# Designing a nanobody against a DUF7264 protein

The target is a DUF7264 domain-containing protein from Actinomycetes, possibly a single domain of it. The site considered here consists mainly of strands, with some loop residues.

Target sequence: MLGWRAIHEDINLGQGDFIASRINPGGALPPGASAEIIWDTTPAPTTWTGAIDGDTVSWREEKEDVADIPHGTPFTAWLHYPNAETETDDDYEWIIGRGVRDPRP

Starting nanobody: EVQLVESGGGLVQPGGSLRLSCTASGMISSSNRMGWYRQAPGNQRELAATINGNGDTSYADSVKGRFTISRDKNTVYLQMNSLKPEDTAVYYCHLRLFGFRPSDDQYWGQGTQVTVSS

Co-folded model of the target and the binder:
């Protein structure tokens, strides 16, 4: 298989804070790397920035910010690797999915 | 248009300290990464340190424990302690903006010379 292949997975949205982590199967991320969940919200996208510790990316988002994401909103989780040779990042789609919310009356 | 304004370079003796600063002017998104790269003569540009909008930091192994990156809104600082001749380089401020689509919204300062010499 050629090229990077994203994982297809939804994010469970609730009424509480979003606290999640994901291990990079490729190992530790290099210095200067970043990881972002970017939501296709209107009128402008919403970004949740991940914290990197070795091979683990974690997110902590306050419930007020989680509530701003409508059910069914698409997202991409990106990995951005610095590349000093090109003076740009190498950008990889890590996870693609939608936010899903359990309804409560 | 975003502009990066750098200051703080200079000449110091080995073991000395310098503090670099860089301010991003203009409108930047809250999701970003700022940092410092350096380039010694004859070498490729290399990462020294980064800090994102959440305050998470990352360092090259060659500077860990000696350099500290910090941030106040759109201004990034690099405190360089225990400087060695090997730290001699031009230091470039760098800004990457993150949005829904990947982009080449990266900005570079013009560079600040740091020289560590007896």

All structures and binding outcomes here are computed predictions, with no experimental measurements behind them. Residues are numbered sequentially along each chain, not by an antibody scheme. Each mutant is made from the best design so far and compared with it.

## 1. p.Thr50Val

Problem: What does p.Thr50Val do to affinity for the target?

Solution: It lowers predicted affinity. Neither threonine nor valine at this CDR2 position gives a reliable bound model, so contacts cannot explain the difference. The starting design stays.

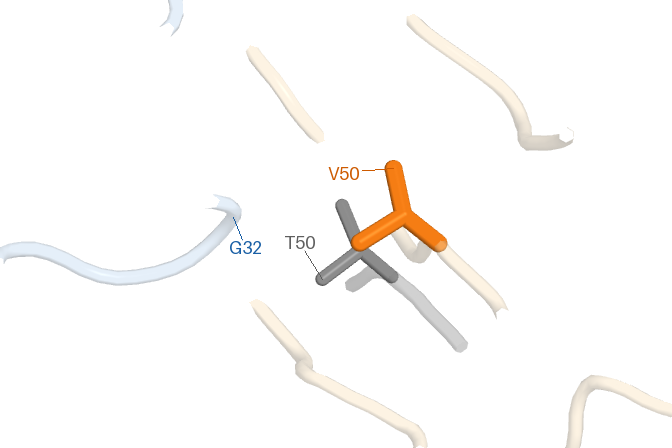
Mutation p.Thr50Val near target Gly32, with the old side chain gray, the new one orange and the target blue. Throughout, dashed lines are the polar contacts of just the one model drawn; only those that persist from model to model count as bonds in the text.

## 2. p.Asn52Leu

Problem: How does p.Asn52Leu affect affinity?

Solution: It raises predicted affinity greatly and is carried forward. The nanobody, previously without a dependable placement, now docks with CDR2 Leu52 against target Ser34. Leucine is close to asparagine in size but nonpolar, so it may be easier to bury against this strand.

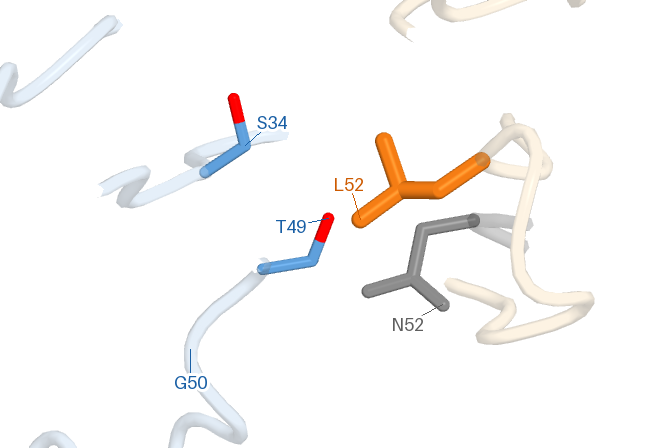
Mutation p.Asn52Leu with target Ser34, Thr49 and Gly50.

## 3. p.Phe100Trp

Problem: Does binding get worse or better with p.Phe100Trp?

Solution: Worse, the prediction says. In CDR3, Phe100 rests against target Ile38, Asp40, Pro74 and Phe75, and its backbone hydrogen-bonds to target Trp78. Tryptophan keeps that packing and adds target Trp39 and Pro45, but loses the bond. The larger ring may fit less comfortably despite touching more.

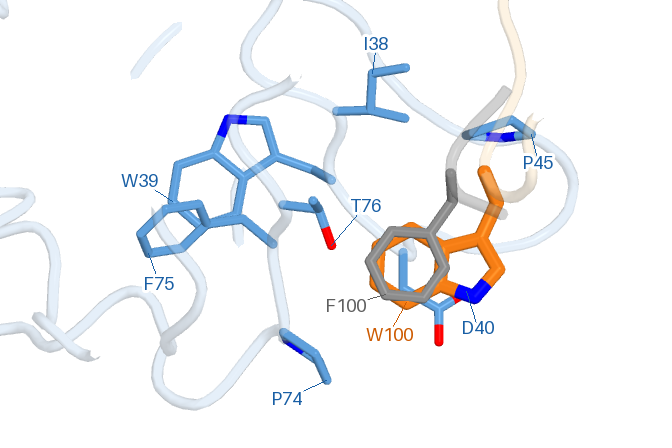
Mutation p.Phe100Trp with target Ile38, Trp39, Asp40, Pro45, Pro74 and Phe75.

## 4. p.Arg96Lys

Problem: What does p.Arg96Lys do to binding?

Solution: It weakens predicted binding. CDR3 Arg96 forms salt bridges with target Asp89 and Asp91. Lysine bridges only to Asp91, while lying against target His80 and Asp89. Arginine's broad charged group probably spans the two acids better.

Elsewhere, binder Arg33 and Leu47 gain contacts, but binder Leu52 and Phe100 lose packing, and binder Asp105 approaches the similarly charged target Asp91.

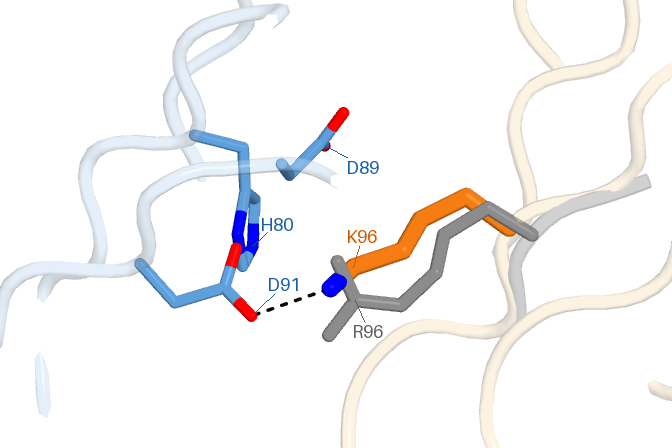
Mutation p.Arg96Lys with target His80, Asp89 and Asp91.

## 5. p.Phe100Tyr

Problem: What is the binding outcome of p.Phe100Tyr?

Solution: A predicted reduction. Tyrosine still touches target Ile38 and Asp40 and reaches Pro45, but gives up target Pro74, Phe75 and the backbone bond to Trp78. The added hydroxyl may displace the ring. New packing of binder Thr50 against target Gly32 does not compensate.

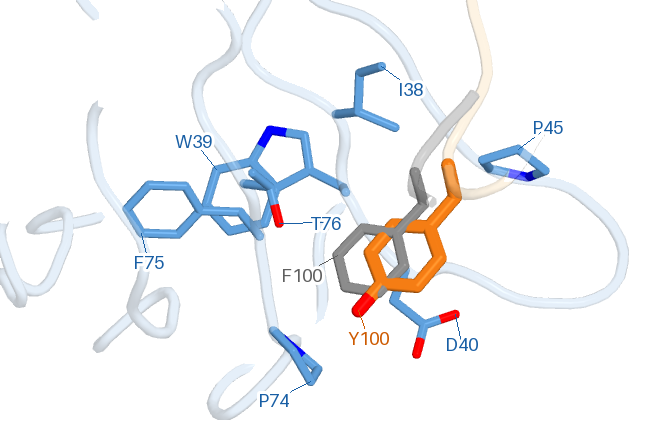
Mutation p.Phe100Tyr with target Ile38, Asp40, Pro45, Pro74 and Phe75.

## 6. p.Arg96Gln

Problem: What does p.Arg96Gln do to affinity for the target?

Solution: It lowers predicted affinity sharply, leaving no trustworthy bound model. Neutral glutamine cannot replace the salt bridges to target Asp89 and Asp91. Alongside the milder loss with lysine, this suggests that both charge and shape matter here.

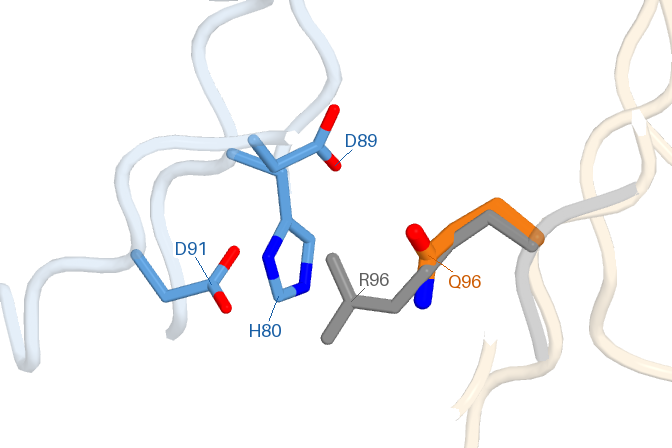
Mutation p.Arg96Gln laid onto the earlier design's pose, with target His80, Asp89 and Asp91.

## 7. p.Gly99Asp

Problem: How does p.Gly99Asp affect affinity?

Solution: It reduces predicted affinity greatly. CDR3 Gly99 makes a backbone hydrogen bond to target Trp78, whereas the mutant cannot be placed with confidence. Aspartate may crowd this close approach or be repelled by nearby target Glu36.

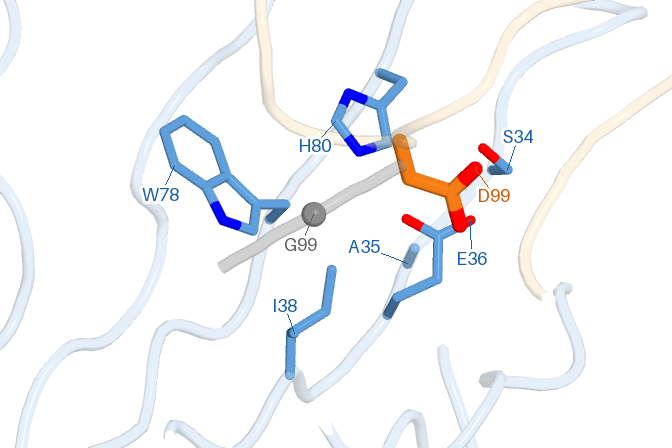
Mutation p.Gly99Asp laid onto the earlier design's pose, with target Glu36, Ile38, Trp78 and His80.

## 8. p.Asp56Tyr

Problem: Does binding get worse or better with p.Asp56Tyr?

Solution: Worse, as modelled. CDR2 Asp56 only grazes target Gly50 and Ala51. Tyrosine lies against target Ile52 and hydrogen-bonds to its backbone, and binder Leu47, Thr50 and Leu52 also gain packing. These added contacts do not explain the loss.

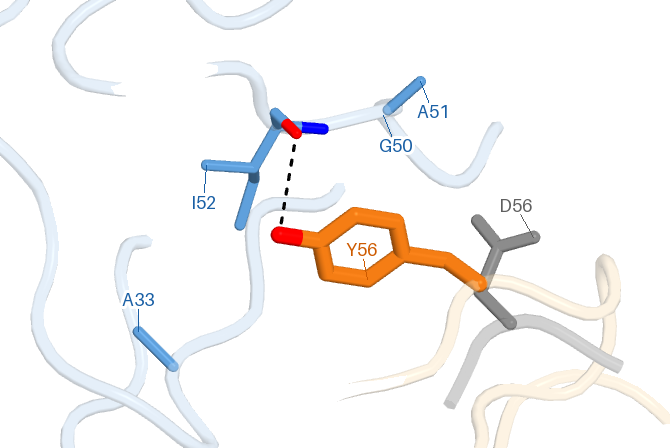
Mutation p.Asp56Tyr with target Gly50, Ala51 and Ile52.

## 9. p.Ser31Tyr

Problem: What does p.Ser31Tyr do to binding?

Solution: It weakens predicted binding severely. CDR1 Ser31 touches target Thr47 and hydrogen-bonds to it; with tyrosine, the nanobody's placement becomes uncertain. Tyrosine also has a hydroxyl, but its bulky ring probably holds that group too far out to replace serine's.

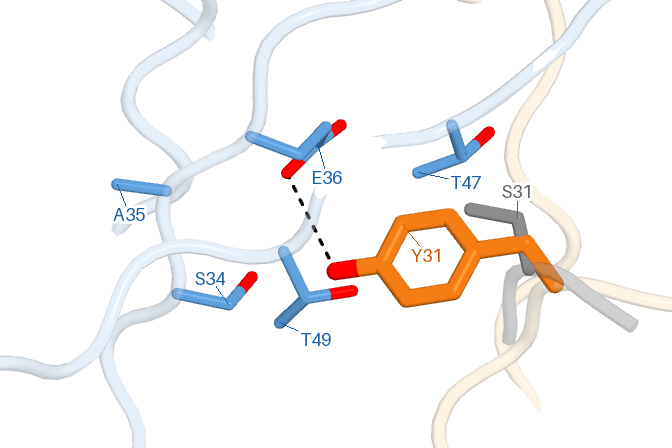
Mutation p.Ser31Tyr with target Ser34, Glu36, Thr47 and Thr49.

## 10. p.Ser31Leu

Problem: What is the binding outcome of p.Ser31Leu?

Solution: A large predicted reduction. Leucine still touches target Thr47, and binder Leu47 newly meets target Pro31, but the hydrogen bond is gone. Both replacements of Ser31 point to a need for a small, hydrogen-bonding side chain.

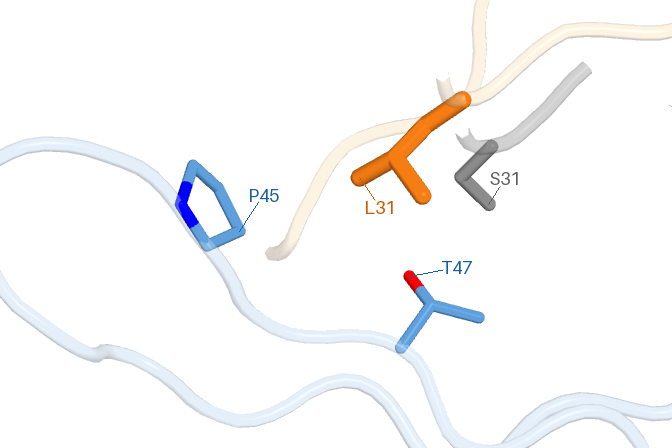
Mutation p.Ser31Leu with target Pro45 and Thr47.

## 11. p.Gln106His

Problem: What does p.Gln106His do to affinity for the target?

Solution: It raises predicted affinity and joins p.Asn52Leu in the best design so far. CDR3 Gln106 contacts target Thr88, while histidine also reaches Asp89, perhaps because its flat, polar ring suits this acidic stretch. Binder Thr50 now meets target Gly32, and binder Trp108 hydrogen-bonds to the backbone of target Glu87, although binder Phe100 loses its bond to target Trp78.

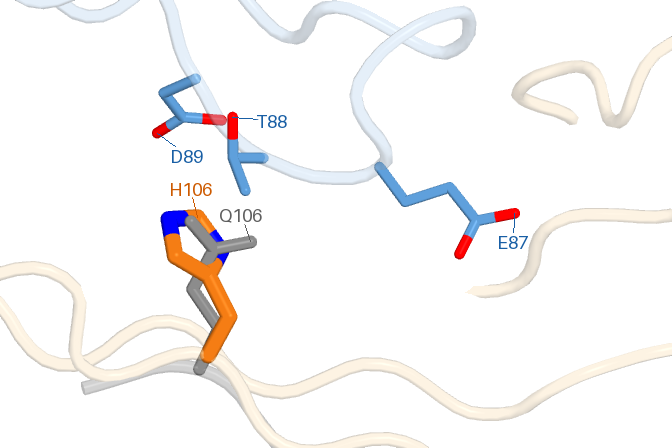
Mutation p.Gln106His with target Glu87, Thr88 and Asp89.

## 12. p.Phe100Trp

Problem: With binder His106 in place, does binding get worse or better with p.Phe100Trp?

Solution: Worse again, by prediction. Tryptophan keeps all of phenylalanine's packing partners and adds target Trp39, so the contacts offer no explanation. The backbone bond to target Trp78 is already absent, which suggests that losing it is not the whole story for mutant 3 either.

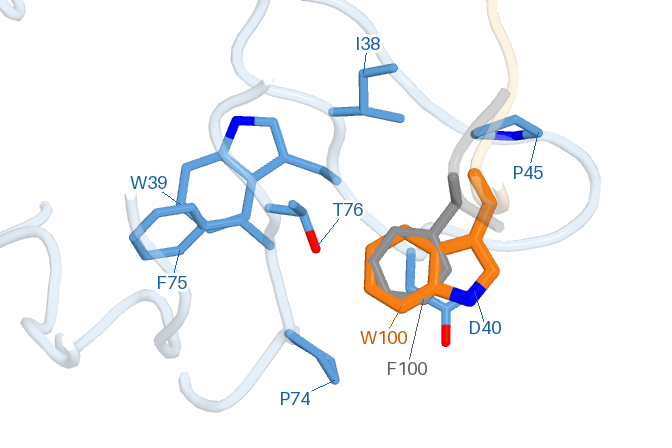
Mutation p.Phe100Trp with target Ile38, Trp39, Asp40, Pro45, Pro74 and Phe75.

## 13. p.Pro102Ala

Problem: What does p.Pro102Ala do to binding?

Solution: It strengthens predicted binding and is kept. Either residue at this CDR3 position rests on target Trp78. With alanine, however, binder Gly99 and Phe100 regain backbone hydrogen bonds to that tryptophan, while Phe100 leaves target Pro45. Removing proline's rigid ring may let the loop settle more favorably.

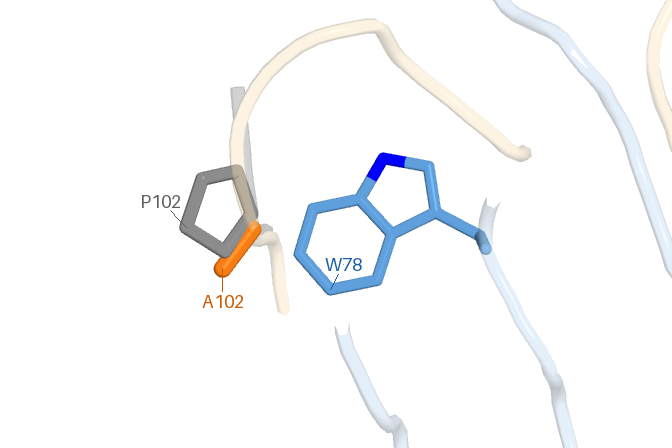
Mutation p.Pro102Ala with target Trp78.

## 14. p.His106Asn

Problem: What is the binding outcome of p.His106Asn?

Solution: No meaningful shift is predicted, so His106 stays. Histidine touches target Thr88 and Asp89 and, in this design, hydrogen-bonds to the latter's backbone. Asparagine keeps only the Thr88 contact, suggesting that histidine's extra interactions are dispensable.

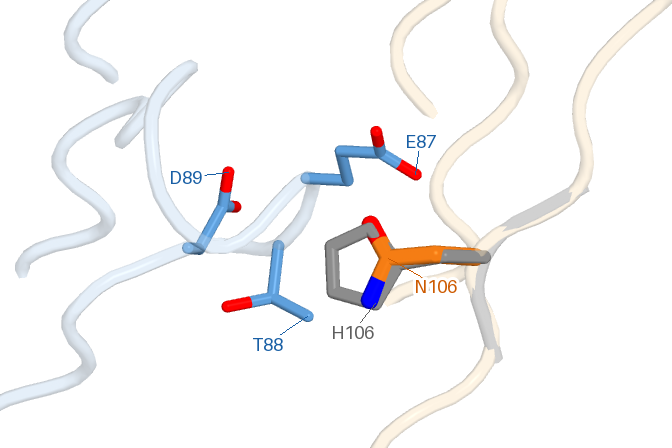
Mutation p.His106Asn with target Glu87, Thr88 and Asp89.

## 15. p.Arg33Leu

Problem: What does p.Arg33Leu do to affinity for the target?

Solution: It lowers predicted affinity greatly, and no convincing complex emerges. CDR1 Arg33 hydrogen-bonds to the backbone of target Gly32 and forms a salt bridge with target Asp89. Leucine can do neither, which probably removes an anchor.

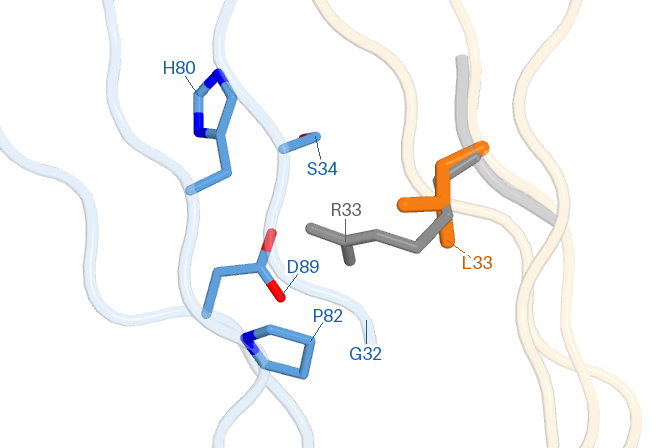
Mutation p.Arg33Leu laid onto the earlier design's pose, with target Gly32, Ser34 and Asp89.

## 16. p.Gly99Ala

Problem: How does p.Gly99Ala affect affinity?

Solution: It leaves predicted affinity about the same, and Gly99 stays. Alanine preserves the backbone hydrogen bond to target Trp78. A methyl group apparently fits, so aspartate's penalty more likely reflects its charge or greater size than a strict need for glycine.

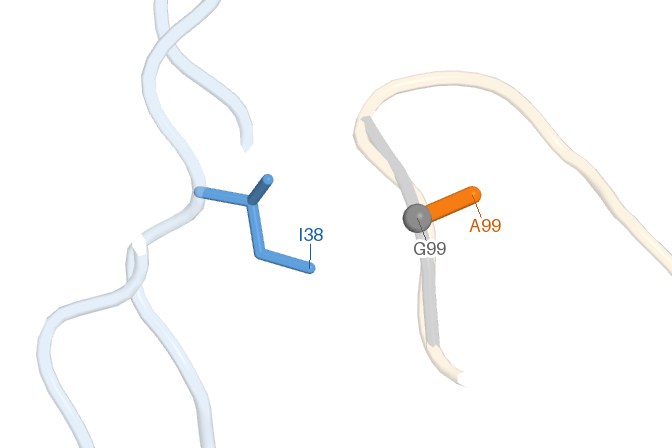
Mutation p.Gly99Ala with target Ile38.

## What the target wants

The best design overall carries p.Asn52Leu, p.Pro102Ala and p.Gln106His. It is predicted to bind far better than the start, with a confidently modelled interface.

Final nanobody: EVQLVESGGGLVQPGGSLRLSCTASGMISSSNRMGWYRQAPGNQRELAATILGNGDTSYADSVKGRFTISRDKNTVYLQMNSLKPEDTAVYYCHLRLFGFRASDDHYWGQGTQVTVSS

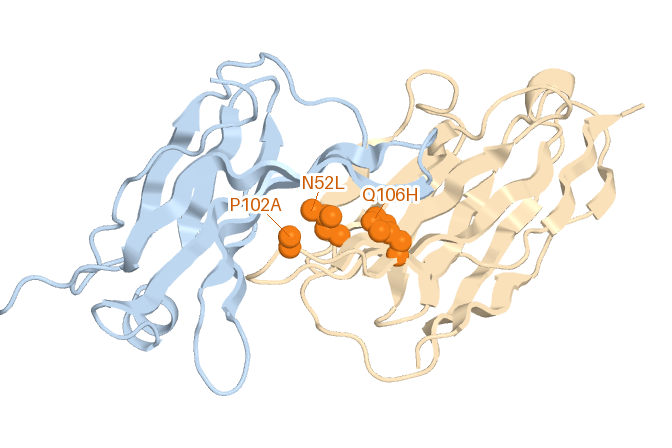
The final complex, with the target pale blue, the binder pale orange and side chains that differ from the start as orange spheres.

The predictions favor arginines at binder positions 33 and 96, facing the acidic patch at target Asp89 and Asp91. They also favor a small hydrogen-bonding serine at binder position 31 and a nonpolar leucine at 52. In CDR3, glycine or alanine at 99, phenylalanine at 100 and alanine at 102 suit the surface around target Trp78, while histidine and asparagine serve about equally at 106. Binder framework residues add contacts, including an Arg45 salt bridge to target Glu87, but no mutant tests them.

The predictions argue against removing either arginine's charge, adding bulk at binder position 31, placing aspartate at 99, or using tyrosine at 56 or a larger aromatic at 100, even where the bigger side chain touches more of the target.